# A helical minibinder against ribosomal protein uL24

An exposed phenylalanine on a β-strand lay at the centre of this site on bacterial large ribosomal subunit protein uL24, ringed by aliphatic side chains and arginines. An 80-residue minibinder covered it with its second helix and the preceding loop.

Target sequence: MRTMKIKTGDRVEVLAGKDRGKSGKVIQTFPPERRVVVEGLGRLTRHLRARGNQKGQLVTFWRPVDVSNVALLCPKCGKKTRVGAKTLDTGKRVRVCKKCHETI

Starting binder: SRRERREEILRSLRRRLRRLYEEFGMDEDDLEGPDNLVDRLMFFFQLLDQTAPDMSPEEQRRLRRRSEALRRELRRPRRQ

In silico complex, binder last:
Amino acid sequence: MRTMKIKTGDRVEVLAGKDRGKSGKVIQTFPPERRVVVEGLGRLTRHLRARGNQKGQLVTFWRPVDVSNVALLCPKCGKKTRVGAKTLDTGKRVRVCKKCHETI
Amino acid sequence: SRRERREEILRSLRRRLRRLYEEFGMDEDDLEGPDNLVDRLMFFFQLLDQTAPDMSPEEQRRLRRRSEALRRELRRPRRQ
């Protein structure tokens, strides 16, 4: 199974496409599809019609971005970085910033 | 052919996703992107997250199971 290193809650910067240079918080991930949803990018708003006993409502979508086109903004050093991994003595794997080498 | 089989699978997945959207009263065709079945499925997961407080837990589980089944099928044909 391919492991996606970007997680919900991360801040990322878009590296390519029309949103290049923009950044935001990852609010949802789709690991098998290798996509992430970044809040504030690719906004699309639609009205849902009422259904059953529920009123219609306004929903907002964010266009998913391929994970290969984003970079983590490290919460420790603030730099755009690649994500490494290491195994703790407990056997847990954690992420590390490849620029400052801190655990993310 | 393998292309024809893949196209049949994708048409089936698109029809099933369209039905899911119709249950929410939304026309899938109003979403951006031709042939962005992956994006449309991901939009549907966003829709489920935003509407979950307004639906019963049983309905939410049913819709999520149907959506996950589509997600699984979308991935499998690519290994050939």

All structures and binding effects described here, however plausible, were computed rather than measured. Each mutant was built on the working design, the best binder up to that point, and compared with it.

## The strand edge at target Thr60

E23Y+Q50Y+R75I scored below the starting design. Binder Gln50 had rested against target Val59 and hydrogen-bonded to the Thr60 backbone, while binder Arg75 lay on target Pro32 and binder Glu23 grazed target Arg51. The mutant could not be placed reliably, and no single mutation could be blamed.

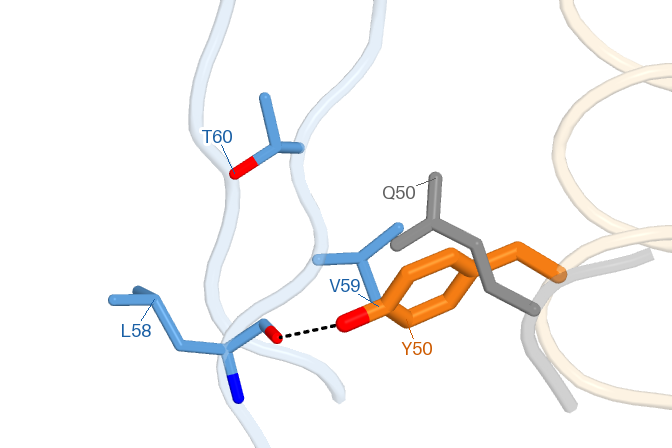
Q50Y beside target Leu58, Val59 and Thr60, with the old side chain gray, the new one orange and target residues blue. These views use one predicted model apiece and draw its polar contacts as dashes; the text follows the consensus of the predictions, so the two can differ.

Q50E alone was predicted to be deleterious, and it left the binding mode uncertain. Glutamate has nearly the shape of glutamine but cannot donate a hydrogen bond, which suggested that the target's Thr60 backbone needed a donor here.

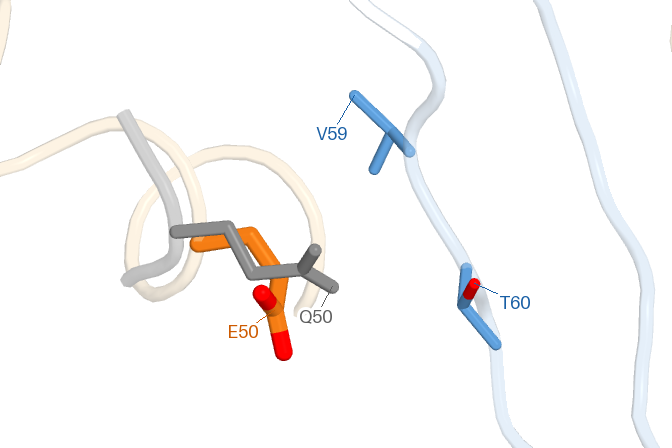
Q50E next to target Val59 and Thr60.

## The patch around target Phe30

With M42I, the modelled interaction got stronger. Binder Met42, in helix 2, had touched target Phe30, Glu33, Arg35 and Pro64. Isoleucine kept all but Glu33, and binder Asp39 gained contact with target Pro64. A compact, branched side chain may have filled this patch with less flexibility to lose. M42I entered the working design.

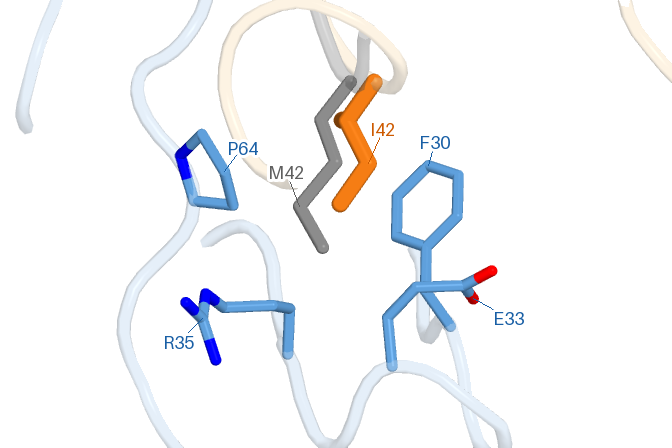
M42I among target Phe30, Glu33, Arg35 and Pro64.

## The strands around target Phe61

E23Y+G25A+Q46T came out far behind in the prediction. Binder Gln46 had lain against target Phe61 and Trp62 and bonded to the Trp62 backbone, which threonine was probably too short to reach. However, binder Glu23 had also made a backbone hydrogen bond with target Arg51, and binder Gly25 sat in a loop near target Arg49. With no dependable placement, these effects could not be separated.

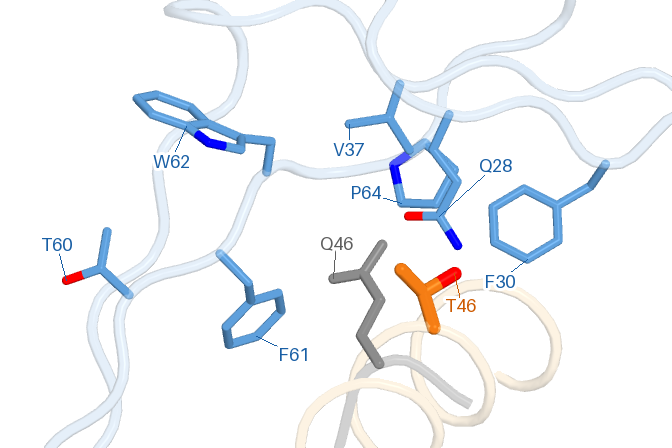
Q46T with nearby target residues, including Val37, Phe61 and Trp62.

D35N+L47N+D54E was greatly inferior by the score and gave no trustworthy complex. Binder Leu47 had nestled among target Leu48, Val59 and Phe61, a greasy setting ill suited to asparagine. That was a plausible cause, though not isolated: binder Asp54 had hydrogen-bonded to target Gln57, whereas binder Asp35 had no lasting partner.

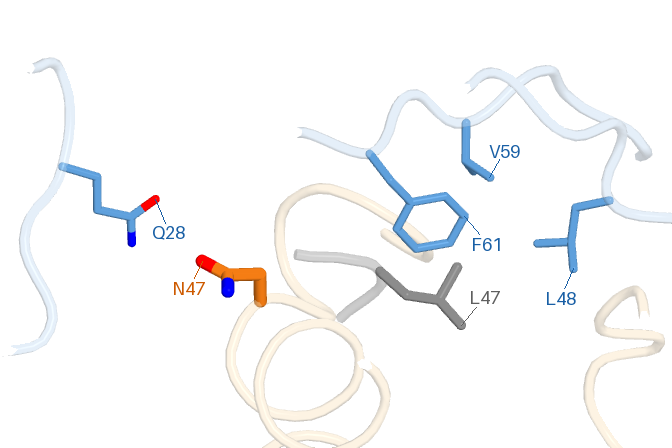
L47N, overlaid on the earlier design's pose, with target Gln28, Leu48, Val59 and Phe61.

Q50N made the modelled interaction much weaker. Asparagine kept the amide but was a methylene shorter, and it lost hold of target Val59 and Thr60. New contacts elsewhere, including a hydrogen bond from binder Asp49 to target Gln28, did not compensate. Together with Q50E, this implied that both reach and hydrogen-bonding chemistry mattered.

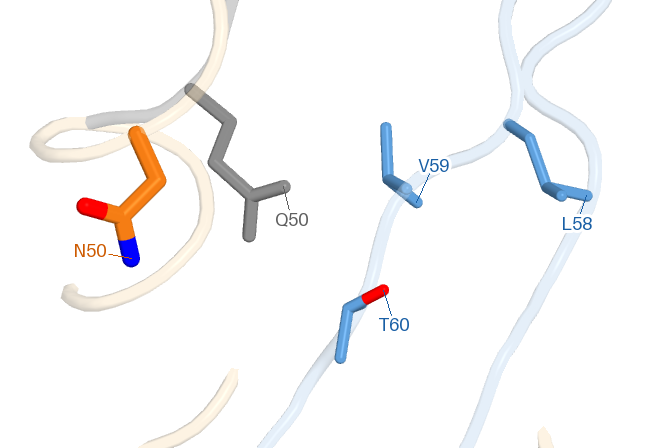
Q50N alongside target Leu58, Val59 and Thr60.

## The binder's loops and the flanks of the site

E32R was predicted to be neutral. Binder Glu32 had made a backbone hydrogen bond with target Arg63, whereas arginine only brushed target Leu44 and Arg46. Despite the basic surroundings, the negative charge seemed to have contributed little.

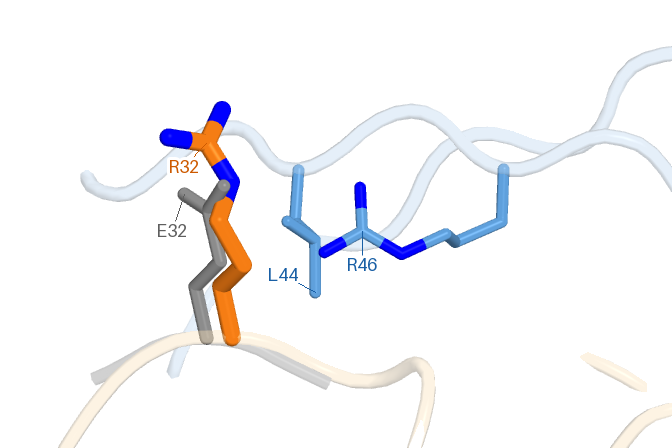
E32R near target Leu44 and Arg46.

F24H+P34R+Q50W scored far below the working design. Binder Phe24 had leaned on target Leu48, and binder Pro34 had skimmed target Arg63. The mutant's position was unresolved, but bulky tryptophan was unlikely to reproduce the bond from binder Gln50 to the strand. The other mutations may have added to the loss.

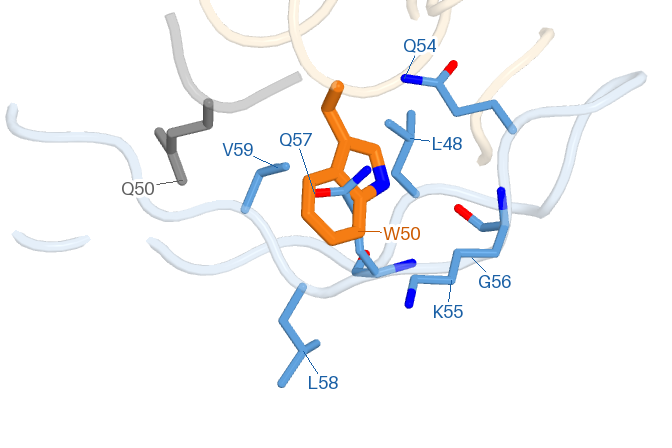
Q50W, superimposed on the earlier design's pose, with target Leu48 and the stretch from Gln54 to Val59.

R79I came out about level. Neither side chain engaged the target from the binder's tail, and a new salt bridge between binder Glu59 and target Arg51 brought no evident benefit.

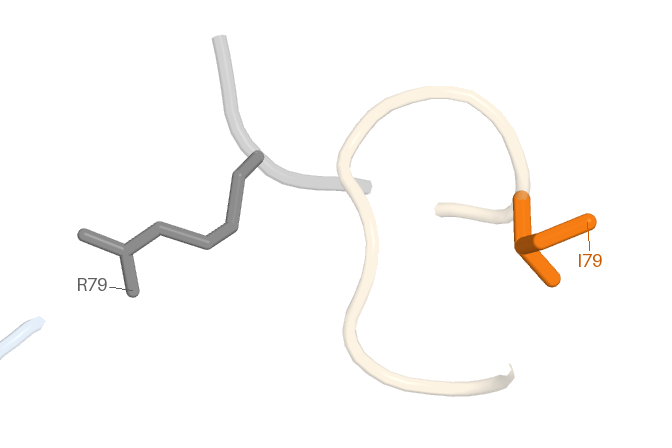
R79I, with the old binder laid onto the new pose and no target residue close enough to draw.

## The hydrophobic centre and its arginine border

M26W+Q46Y+Q50T was predicted to be strongly deleterious, with no reliable binding mode. It replaced both binder glutamines that bonded to the target backbone, and put a large ring where binder Met26 had fitted against target Leu48 and Phe61. Lost hydrogen bonds and crowding were both possible causes.

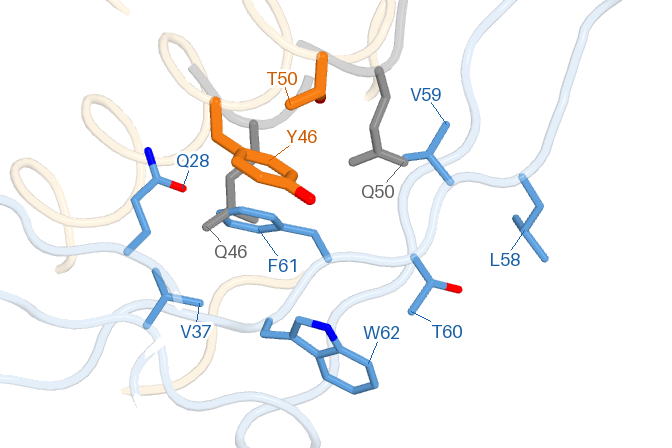
Q46Y+Q50T facing target Gln28, Val37 and the stretch from Leu58 to Trp62.

The modelled interaction got weaker with L47I. Leucine had spanned target Leu48, Val59 and Phe61, but isoleucine reached only Phe61. Binder Met26 gained contact with target Arg46, and binder Glu32 paired with target Arg63, without making up the difference. Position 47 apparently depended on shape as well as hydrophobicity.

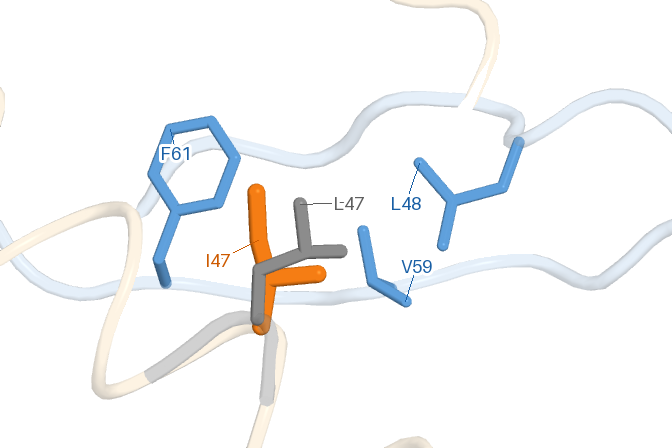
L47I with target Leu48, Val59 and Phe61.

L31Y+D39E+D54N was inferior by the score. Binder Leu31 had covered target Leu44 and Phe61, whereas tyrosine found no stable contact. The longer binder Glu39 moved its salt bridge from target Arg35 to Arg63, and binder Asn54 preserved the hydrogen bond to target Gln57. The first two mutations were therefore the likelier causes.

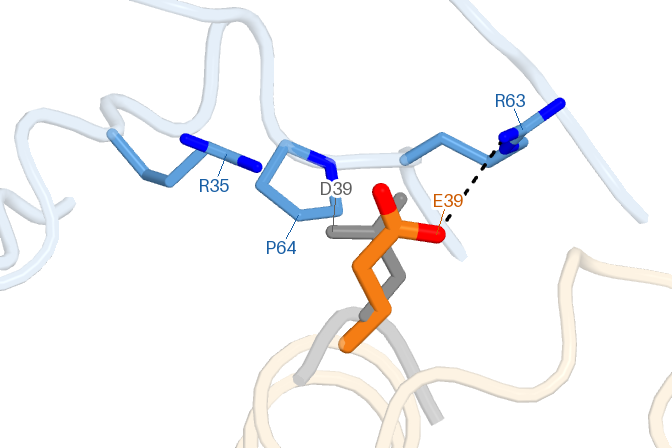
D39E near target Arg35, Arg63 and Pro64.

S12N+M26V+I42M fell far behind in the prediction and could not be positioned with confidence. It reversed the favorable M42I and shortened binder Met26, perhaps withdrawing it from target Leu48 and Phe61. Binder Ser12 had made no consistent contact. The share of each mutation remained unknown.

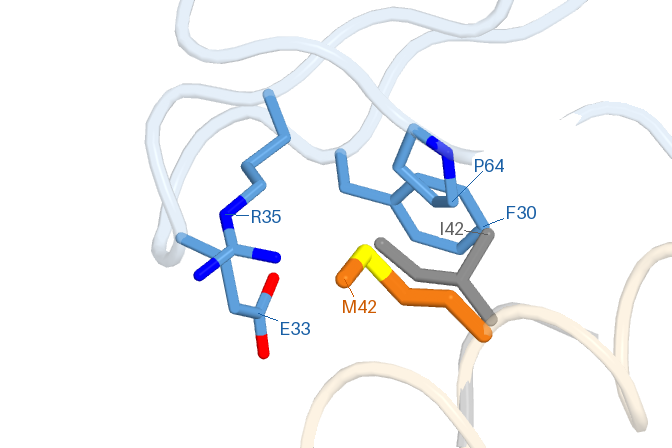
I42M amid target Phe30, Glu33, Arg35 and Pro64.

## Helix 1, the loop and the adjoining face of helix 2

E22L left the score essentially unchanged. Binder Glu22 had only grazed target Arg51, and leucine formed no lasting contact, so little seemed to depend on this side chain.

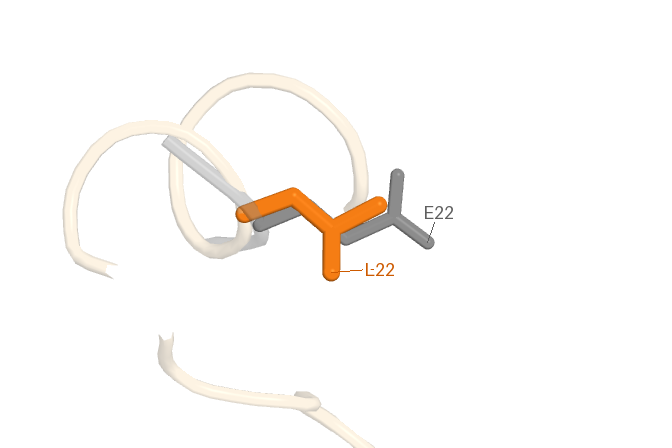
E22L, with no target residue near enough to show.

E32V was predicted to be beneficial and was carried forward. Valine made no steady contact of its own and gave up the backbone hydrogen bond with target Arg63, while neighboring binder Leu31 gained contact with target Arg46. The contacts did not clearly explain the gain. Since E32R had been neutral, a change in loop shape seemed likelier than simple removal of the acid.

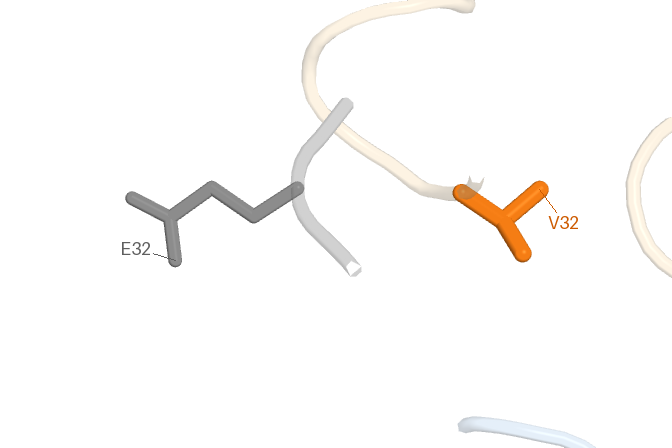
E32V, with the old binder overlaid on the new pose and no target residue within drawing range.

F24L+F43Y+T51V scored above the working design, and all three mutations were kept. Binder Tyr43 retained the ring's contacts with target Phe61, Arg63 and Pro64 but left Leu44, which binder Leu31 took up in place of Arg46. Tyrosine may have suited this boundary between nonpolar and charged surface. Binder Leu24 and Val51 touched the target only lightly, around Leu48 and Gln54.

Elsewhere, binder Pro34 settled against target Arg63 and binder Gln46 against target Val37, while binder Gln50 lost its packing against target Thr60 but kept the hydrogen bond. No one mutation could be credited.

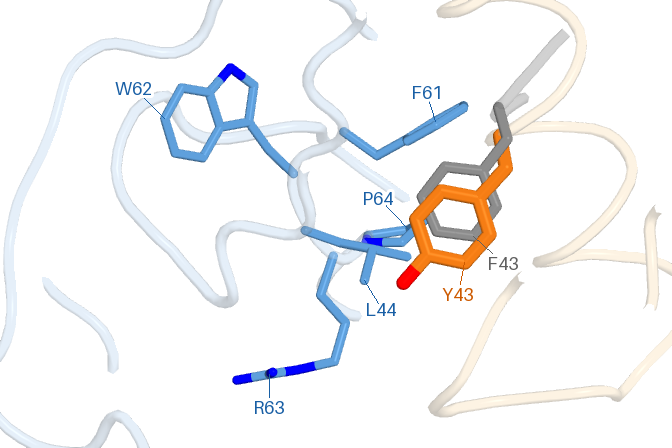
F43Y with target Leu44, Phe61, Trp62, Arg63 and Pro64.

Y21F made no appreciable difference to the prediction and was not adopted. Neither ring engaged the target, although contacts from binder Leu31 to target Leu44 and from binder Pro34 to target Arg63 lapsed.

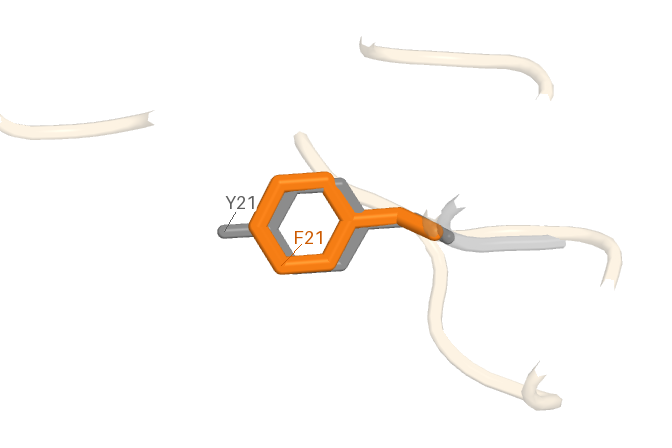
Y21F, with no target residue close enough to appear.

## The whole interface

The best design carried F24L+E32V+M42I+F43Y+T51V. It came out far ahead of the start in the prediction, with a confidently modelled interface.

Final binder: SRRERREEILRSLRRRLRRLYEELGMDEDDLVGPDNLVDRLIYFFQLLDQVAPDMSPEEQRRLRRRSEALRRELRRPRRQ

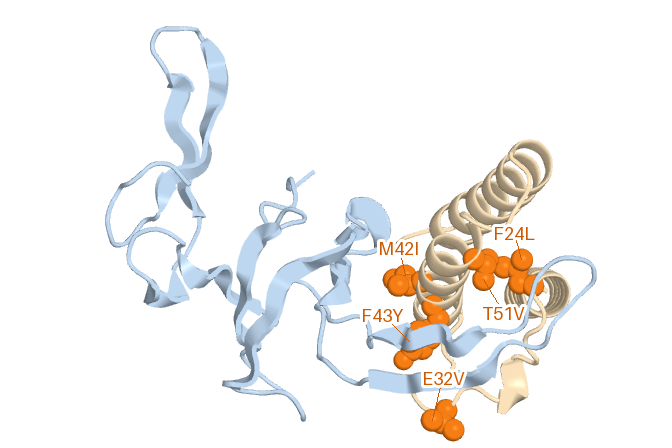
The final complex, with the target pale blue, the binder pale orange and side chains that differ from the start as orange spheres.

The predictions favored a helix that both covered target Phe61 and hydrogen-bonded to the backbone on either side of it. Glutamines at binder positions 46 and 50 supplied those bonds, to target Trp62 and Thr60 respectively. The evidence was firmest for Gln50, since Gln46 was only changed in combination. The binder's nonpolar cover came from leucine at 47, supported by Met26, Leu31 and an aromatic ring at 43. At binder position 42, facing target Phe30 and Pro64, isoleucine was preferred to methionine.

Around this core, the best model paired binder Asp39 with target Arg35, and binder Arg71 and Arg75 with target Glu33. Valine was favored at binder position 32, while positions 21, 22 and 79 tolerated the substitutions tried. The predictions argued against shortening binder Gln50 or making it acidic, and against β-branching at 47. Less directly, from combined mutations, they also disfavored a polar residue at 47, bulky rings at 50, and the replacements tried for Met26, Leu31 and Gln46.